Student: A tryptophan on a surface loop sits in the middle of this site on a CHAP domain-containing protein from Streptococcaceae. The binder is an antibody Fv.

Target: MQQNHPYAGGGCTDFVWQYFAAKGIYIANIVNGNGGYWGTNGVSQGVLRRTNLAPGVIASGFTDHFTGYGTSTTARTSPYGHVAVVTGVNPDGTFNVQEAGYGGTFPWGNVRTNISPENVVFLLPN

Starting design: VH: QVQLVQSGAEVKKPGASVKVSCKASGYRFRRFVIHWVRQAPGQGLEWMGRIWPKNGETKYAPRLQDRVTMTRDTSTSTVYMELSSLRSEDTAVYYCARSGFFSVIDYWGQGTTVTVSS VL: DVVMTQSPLSLPVTLGQPASISCKSSQSSSTYNVVEVLHWFQQRPGQSPRRLIYRAVDRFSGVPDRFSGSGSGTDFTLKISRVEAEDVGVYYCMQQGQNHTTFGQGTRLEIK

Backbone model:
Amino acid sequence: MQQNHPYAGGGCTDFVWQYFAAKGIYIANIVNGNGGYWGTNGVSQGVLRRTNLAPGVIASGFTDHFTGYGTSTTARTSPYGHVAVVTGVNPDGTFNVQEAGYGGTFPWGNVRTNISPENVVFLLPN
Amino acid sequence: QVQLVQSGAEVKKPGASVKVSCKASGYRFRRFVIHWVRQAPGQGLEWMGRIWPKNGETKYAPRLQDRVTMTRDTSTSTVYMELSSLRSEDTAVYYCARSGFFSVIDYWGQGTTVTVSS
Amino acid sequence: DVVMTQSPLSLPVTLGQPASISCKSSQSSSTYNVVEVLHWFQQRPGQSPRRLIYRAVDRFSGVPDRFSGSGSGTDFTLKISRVEAEDVGVYYCMQQGQNHTTFGQGTRLEIK
């Protein structure tokens, strides 16, 4: 694990950065780049681009079902949102992830399955 | 470098309990899950459960959930596995192992032999 | 719970020849993320297990390139292109689930 990068000491953003760094892809700093803002600020700053749901892409969102604060696909308890790496897409259109949440939601490398894509955006590094 | 150092061998009687320690070093202890895996003589690996050191959250193998307790002490970077109501079939080497990058077990402790005999 | 089935359970191999070990997951095909959570371990005689392959296909640092992993869906294979004396031991596949982790039974590799 690399310790000297823009997201070091973070939770979810650090995990995603490390995933892509292991592939030789280094995600630049996103100003105001808490996880949920990757789909807006990350794209507007040219660090990321929007893409379709597929294995290996980044998932970003704010809703409780995605951040782990509940099951609602519309409620937003977290002001920071979340990012994760998509590890699979299921036949019903839900997706699976690996993730982290340093502040208390998920341990490093946590696996979740069958997450609804509703109100979640999908990204790749530029 | 990541290191997991376990407590020494134990000899126990049936019905007793055993508590094995695993001291972690060389990484950010609170970030990574620690698994416990055991291996009876001549047998394969059996997953017992895991603990997240940050908050103490555990998940246990269904076969063992009534007898196993995992705890941690973040001030000493140590996890513990306690197995109660010991039986002869609990005789095994007990390993702690870190779940590292990509949720894969990447470092194993040296193992702790627990012998349960009358 | 998921059951991981390895075959063969015993694998005698001539030095320098290839070896192939199969691992099958009982997990439903509707959860095809098994590739991302399927790992291989080696346990040499008298030693702790050690990491070998992660995410079905990726070698850990320090693992010789004669080891390769492949597979998709619920069927996975570990191959050794040319078996060396140091490769003697037991090989385990492992699947991490959301709640539980499961090991295969192990495949004992021996030199003929």

How should I read its variants?

Tutor: Every structure and outcome here is computed, with nothing measured in a lab. HC and LC mark the binder's heavy and light chains, each numbered sequentially. Residues without either label belong to the target.

Student: What happens with glutamate in place of HC Phe101, which lies against the target's Met1, Gln18 and that tryptophan, Trp108?

Tutor: Computed binding drops sharply, and no reliable bound arrangement emerges. Burying a charge beside methionine and tryptophan is probably costly. The starting design remains the current lead.

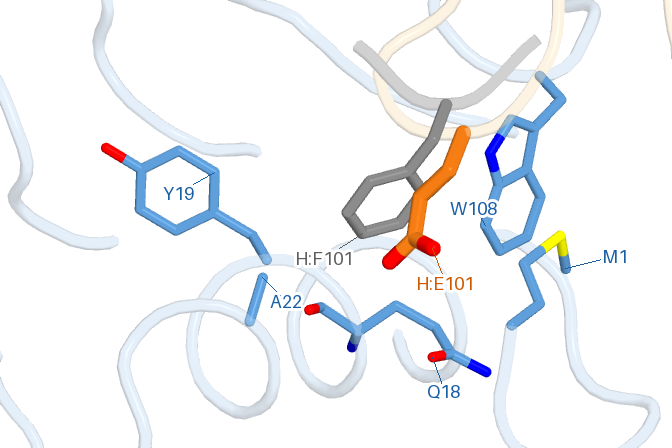
Glutamate (orange) in place of HC Phe101 (gray), with target residues including Met1, Gln18 and Trp108 in blue. Dashes in these pictures mark polar contacts in a single prediction; the discussion ignores those that don't recur across predictions.

Student: Next door, HC Gly100 just grazes Trp108. How about glutamine in its place?

Tutor: That is a far poorer predicted binder, and its position on the target is uncertain. There may be no room for a side chain here, or the loop may need glycine's flexibility.

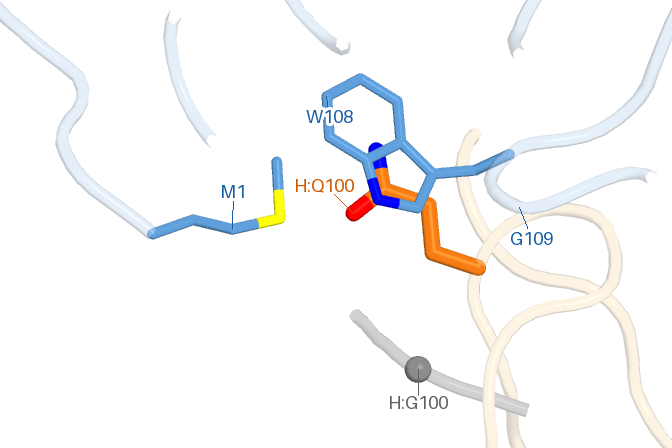
Glutamine in place of HC Gly100, near target Met1, Trp108 and Gly109.

Student: Take tyrosine in place of HC Phe102, tyrosine in place of LC Ser30 and serine in place of LC Glu36. The phenylalanine touches Tyr19 and Ala22, the original serine Pro91, and the glutamate Thr87.

Tutor: Predicted affinity decreases, so the start still leads. With three swaps and no dependable structure, the cause stays open.

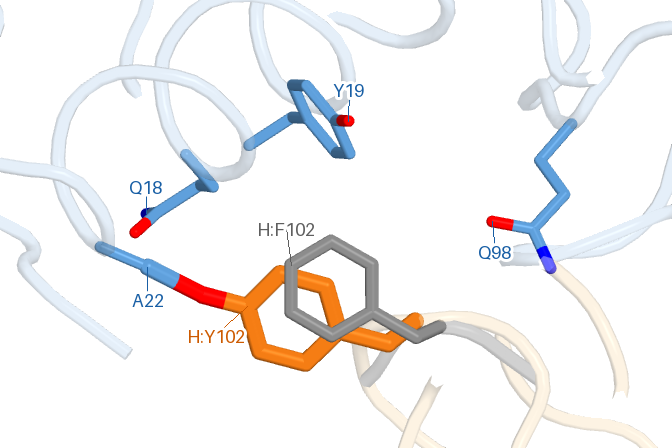
Tyrosine in place of HC Phe102, near target Gln18, Tyr19 and Ala22.

Student: What about leucine in place of both HC Phe101, beside Met1, Gln18 and Trp108, and LC Ser30, beside Pro91?

Tutor: The pair is computed to be favorable and becomes the current lead. HC Leu101 keeps Gln18 and Trp108 and trades Met1 for Phe15. LC Leu30 only brushes Asn90, and HC Ser103 loses its packing against Gly109. Leucine may fit well between the target's helix and Trp108, though neither swap is tested alone.

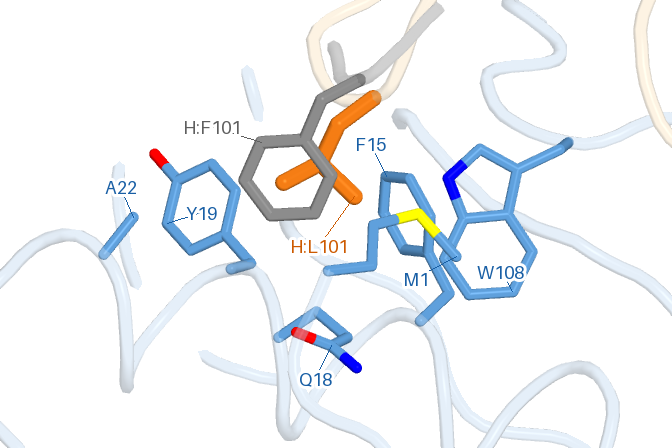
Leucine in place of HC Phe101, among target Met1, Phe15, Gln18 and Trp108.

Student: HC Ser103 now hydrogen-bonds to target Gln98 and the Gly109 backbone. What does glycine in its place do?

Tutor: Computed binding goes up, and the swap is carried forward. Glycine hardly touches those residues, but LC Gln96 now hydrogen-bonds to both. HC Leu101 loses Phe15, and LC Glu36 loses a backbone hydrogen bond to target Gln98. Removing the serine side chain plausibly lets LC Gln96 take over its partners.

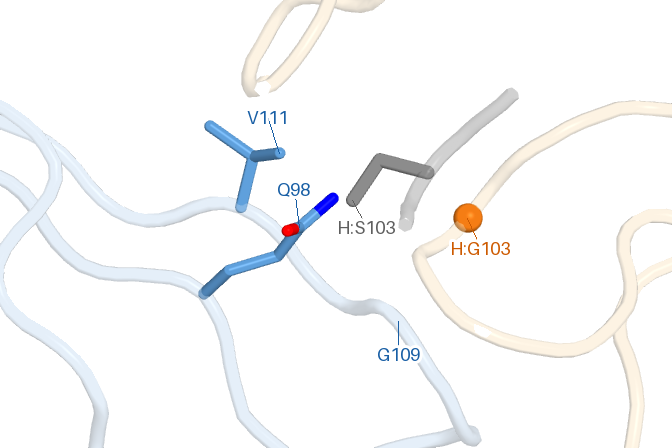
Glycine in place of HC Ser103, near target Gln98, Gly109 and Val111.

Student: Suppose threonine goes in place of LC Gln96, which makes those bonds and touches Val111, and tyrosine in place of LC Gln98, which meets Val111, Arg112 and the Thr113 backbone?

Tutor: Together they are predicted to diminish binding greatly. No trustworthy complex results, but both glutamines supply hydrogen bonds that a short threonine and a bulky tyrosine may be unable to reproduce.

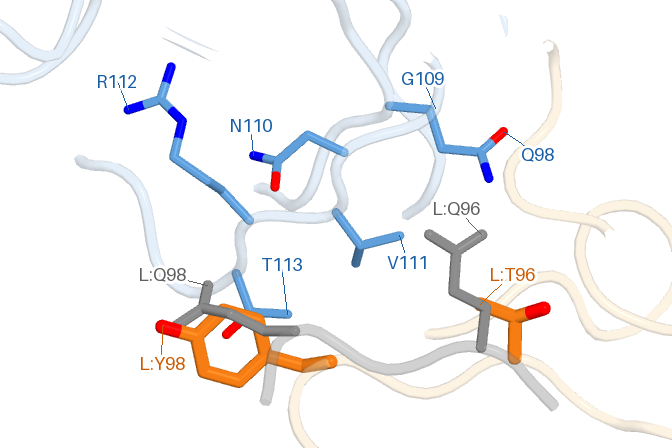
Threonine in place of LC Gln96 and tyrosine in place of LC Gln98, near target Gly109, Val111 and Thr113.

Student: HC Trp52 covers the target loop from Gly104 through Pro107. And with leucine in its place?

Tutor: Predicted affinity falls steeply. Leucine reaches only Pro107, which suggests that this stretch of loop needs a broad, flat ring against it.

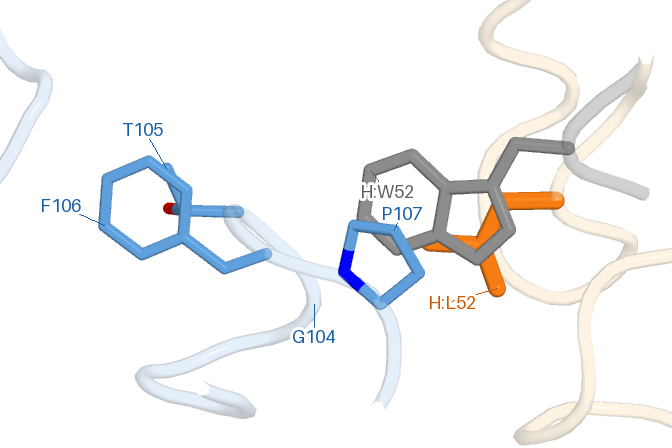
Leucine in place of HC Trp52, beside target Gly104, Thr105, Phe106 and Pro107.

Student: Consider proline in place of HC Phe32, which contacts Met1 and Trp108, with arginine in place of HC Phe102, which rests on Tyr19 and Ala22 and bonds through its backbone to target Gln98.

Tutor: This variant is a much poorer predicted binder, with no clear placement. Proline could distort its loop, and arginine brings charge to a largely nonpolar patch. Either might be responsible.

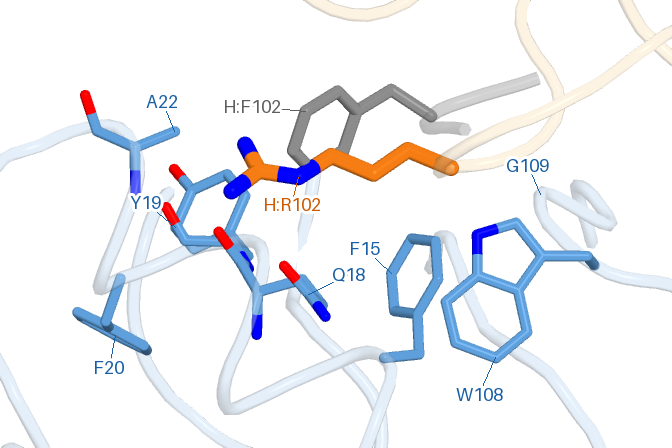
Arginine in place of HC Phe102, near target Phe15, Tyr19 and Ala22.

Student: How does leucine in place of HC Gly100 fare with aspartate in place of LC Asn33? The glycine skims Trp108, and the asparagine skims Pro55, Thr87 and Gly88.

Tutor: The combination is computed to be strongly unfavorable. Its contacts are uncertain, but the result fits the idea that HC position 100 needs glycine. The aspartate may also contribute.

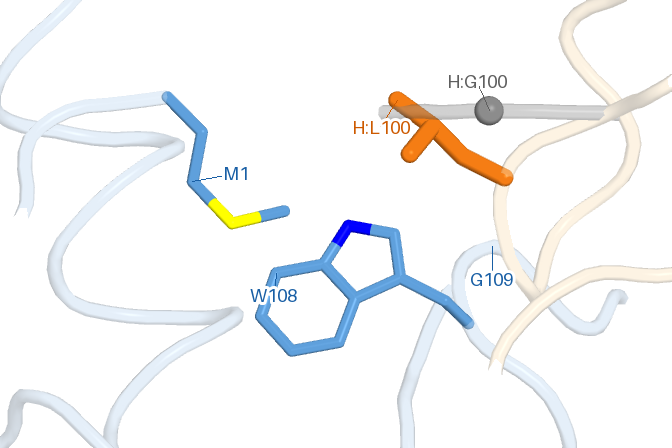
Leucine in place of HC Gly100, near target Met1, Trp108 and Gly109.

Student: And threonine in place of HC Gly103, lightly touching target Gln98 and Gly109, plus glutamine in place of LC Glu36, against Thr87?

Tutor: Computed binding goes far down, leaving no convincing pose. Threonine may crowd the space LC Gln96 now uses, and losing the glutamate's charge could matter too.

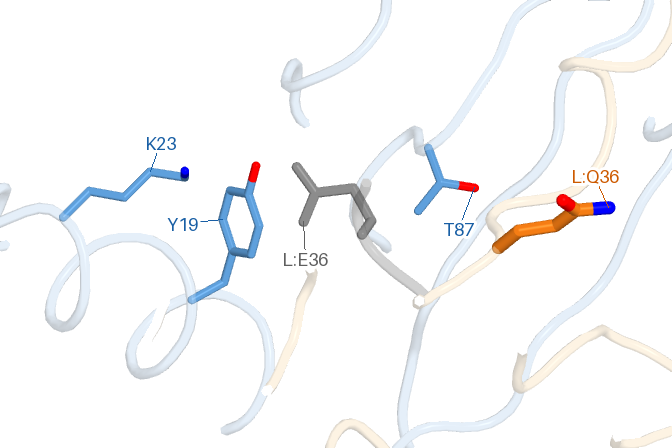
Glutamine in place of LC Glu36, near target Tyr19, Lys23 and Thr87.

Student: What of tyrosine in place of both HC Phe102, on Tyr19 and Ala22, and LC Gln98, along Val111 to Thr113?

Tutor: Predicted affinity decreases greatly, and the geometry is unresolved. Each swap also appears in an earlier unfavorable combination, so both are suspect, but neither is isolated.

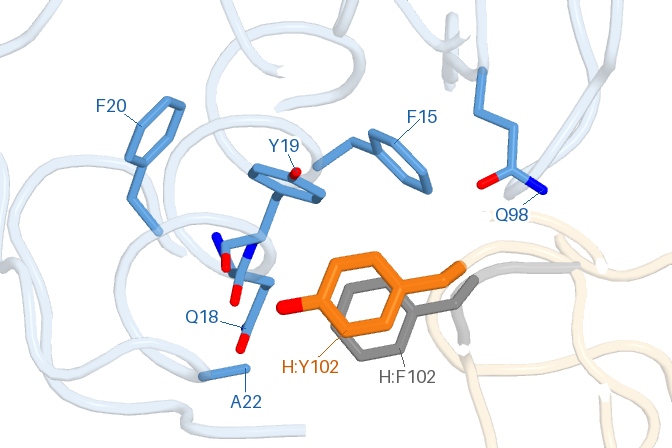
Tyrosine in place of HC Phe102, among target Phe15, Tyr19, Phe20 and Ala22.

Student: Another variant has tyrosine in place of HC Phe32, asparagine in place of HC Phe102 and tyrosine in place of LC Asn33. The first sits on Met1 and Trp108, the second on Tyr19 and Ala22, and the third loosely near Thr87.

Tutor: It is predicted to diminish binding severely. There is no reliable structure to explain why, though a small polar asparagine would probably cover the helix less well than a ring.

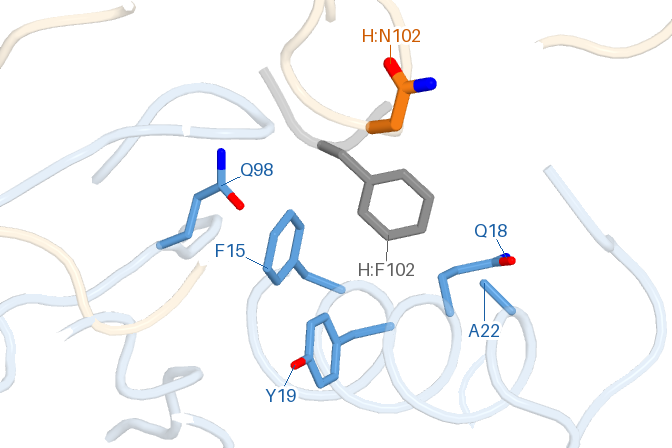
Asparagine in place of HC Phe102, near target Phe15, Tyr19 and Ala22.

Student: What about isoleucine in place of HC Phe32, threonine in place of HC Gly100 and serine in place of HC Gly103? The ring meets Met1 and Trp108, while the glycines make glancing contact with target Trp108, Gln98 and Gly109.

Tutor: The result is a far poorer predicted binder that cannot be placed with confidence. Adding side chains at both glycines may crowd or reshape their loop. The design with HC Leu101, HC Gly103 and LC Leu30 is still the current lead.

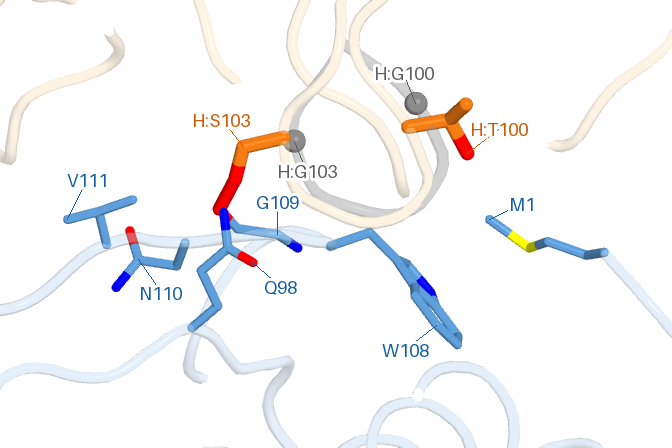
Threonine in place of HC Gly100 and serine in place of HC Gly103, near target Gln98, Trp108 and Gly109.

Student: Now take tyrosine in place of HC Trp52, glutamine in place of HC Lys54 and serine in place of LC Leu30. The tryptophan spans Gly104 to Pro107, the lysine touches Gly104, and the leucine now just reaches Val89.

Tutor: These swaps are predicted to boost binding, and all three enter the current lead. HC Tyr52 lies against Gly104, Phe106 and Pro107 and adds a hydrogen bond to the Gly104 backbone. HC Gln54 still touches Gly104, LC Ser30 grazes Pro91, and HC Arg31 stops packing against Trp108. A ring that also hydrogen-bonds is a plausible reason, but the credit belongs to the set.

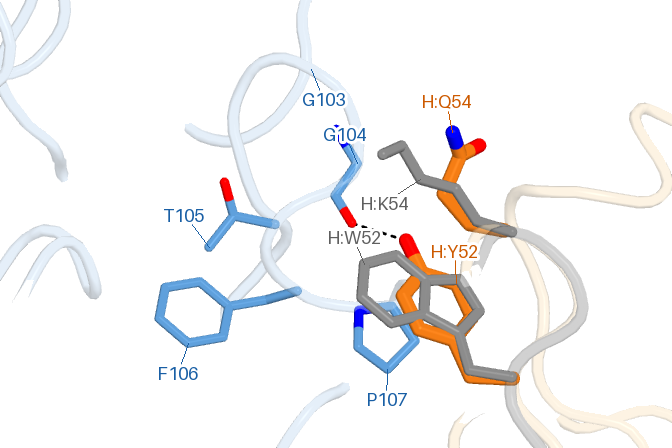
Tyrosine in place of HC Trp52 and glutamine in place of HC Lys54, along target Gly103 to Pro107.

Student: What follows from leucine in place of HC Arg31, threonine in place of HC Val33 and proline in place of HC Gly103? The arginine bonds backbone to backbone with Trp108, the valine touches Pro107, and the glycine brushes target Gln98, Trp108 and Gly109.

Tutor: Computed binding goes down a long way, with no credible pose. Proline may force a backbone shape that disrupts the loop, although the other swaps could share the blame.

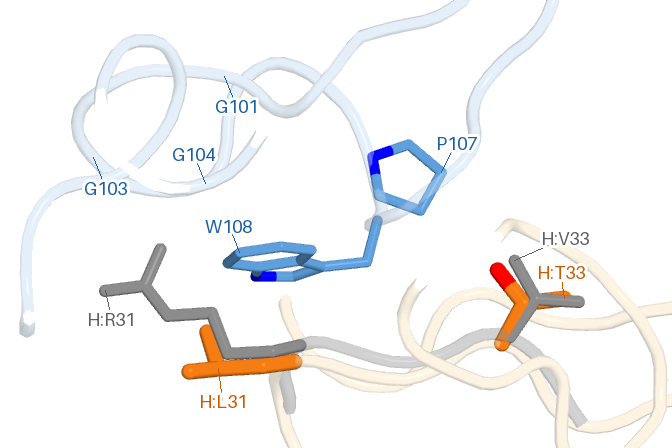
Leucine in place of HC Arg31 and threonine in place of HC Val33, near target Pro107 and Trp108.

Student: And leucine in place of HC Phe102, now against Phe15, Gln18, Tyr19 and Ala22, with proline in place of LC Gln98, which touches Val111 and Arg112 and hydrogen-bonds to Thr113?

Tutor: Predicted affinity decreases, so the current lead stands. Of those four helix residues, HC Leu102 keeps only Ala22, though its backbone bond to target Gln98 survives. LC Pro98 touches Val111 and Thr113 without hydrogen bonds, and HC Leu101 loses Gln18. New bonds from HC Arg31 to the Gly10 backbone and from LC Arg55 to target Gln98 apparently do not compensate.

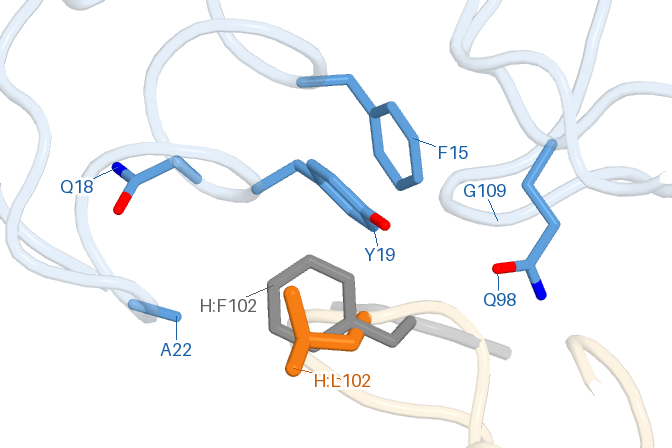
Leucine in place of HC Phe102, near target Phe15, Gln18, Tyr19 and Ala22.

Student: Which design ranks highest overall?

Tutor: The one with HC Tyr52, HC Gln54, HC Leu101 and HC Gly103, and the light chain as it began. It is a far better predicted binder than the start, with moderate confidence in its modelled interface.

Final design: VH: QVQLVQSGAEVKKPGASVKVSCKASGYRFRRFVIHWVRQAPGQGLEWMGRIYPQNGETKYAPRLQDRVTMTRDTSTSTVYMELSSLRSEDTAVYYCARSGLFGVIDYWGQGTTVTVSS VL: DVVMTQSPLSLPVTLGQPASISCKSSQSSSTYNVVEVLHWFQQRPGQSPRRLIYRAVDRFSGVPDRFSGSGSGTDFTLKISRVEAEDVGVYYCMQQGQNHTTFGQGTRLEIK

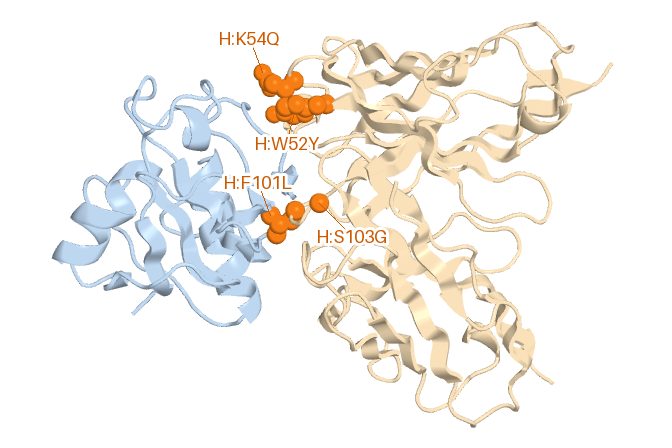
The whole final complex, with the target pale blue, the binder pale orange and side chains that differ from the start as orange spheres.

Student: So what does this target want from a binder?

Tutor: The predictions favor nonpolar side chains around Trp108 and the neighboring helix: leucine at HC 101 and phenylalanine at HC 102 and HC 32, although those two rings are only ever replaced alongside other swaps. Against the Gly104 to Pro107 loop they favor an aromatic residue at HC 52, with tyrosine in the best design. Hydrogen bonds complete the site, from the HC Arg31 backbone to Trp108, from LC Gln96 to target Gln98 and Gly109, and from LC Gln98 to Thr113.

They also favor glycine at HC 100 and HC 103, even though neither makes much contact. They argue against adding side chains there, putting a negative charge at HC 101, giving up the ring at HC 52 or HC 102, or replacing that pair of LC glutamines.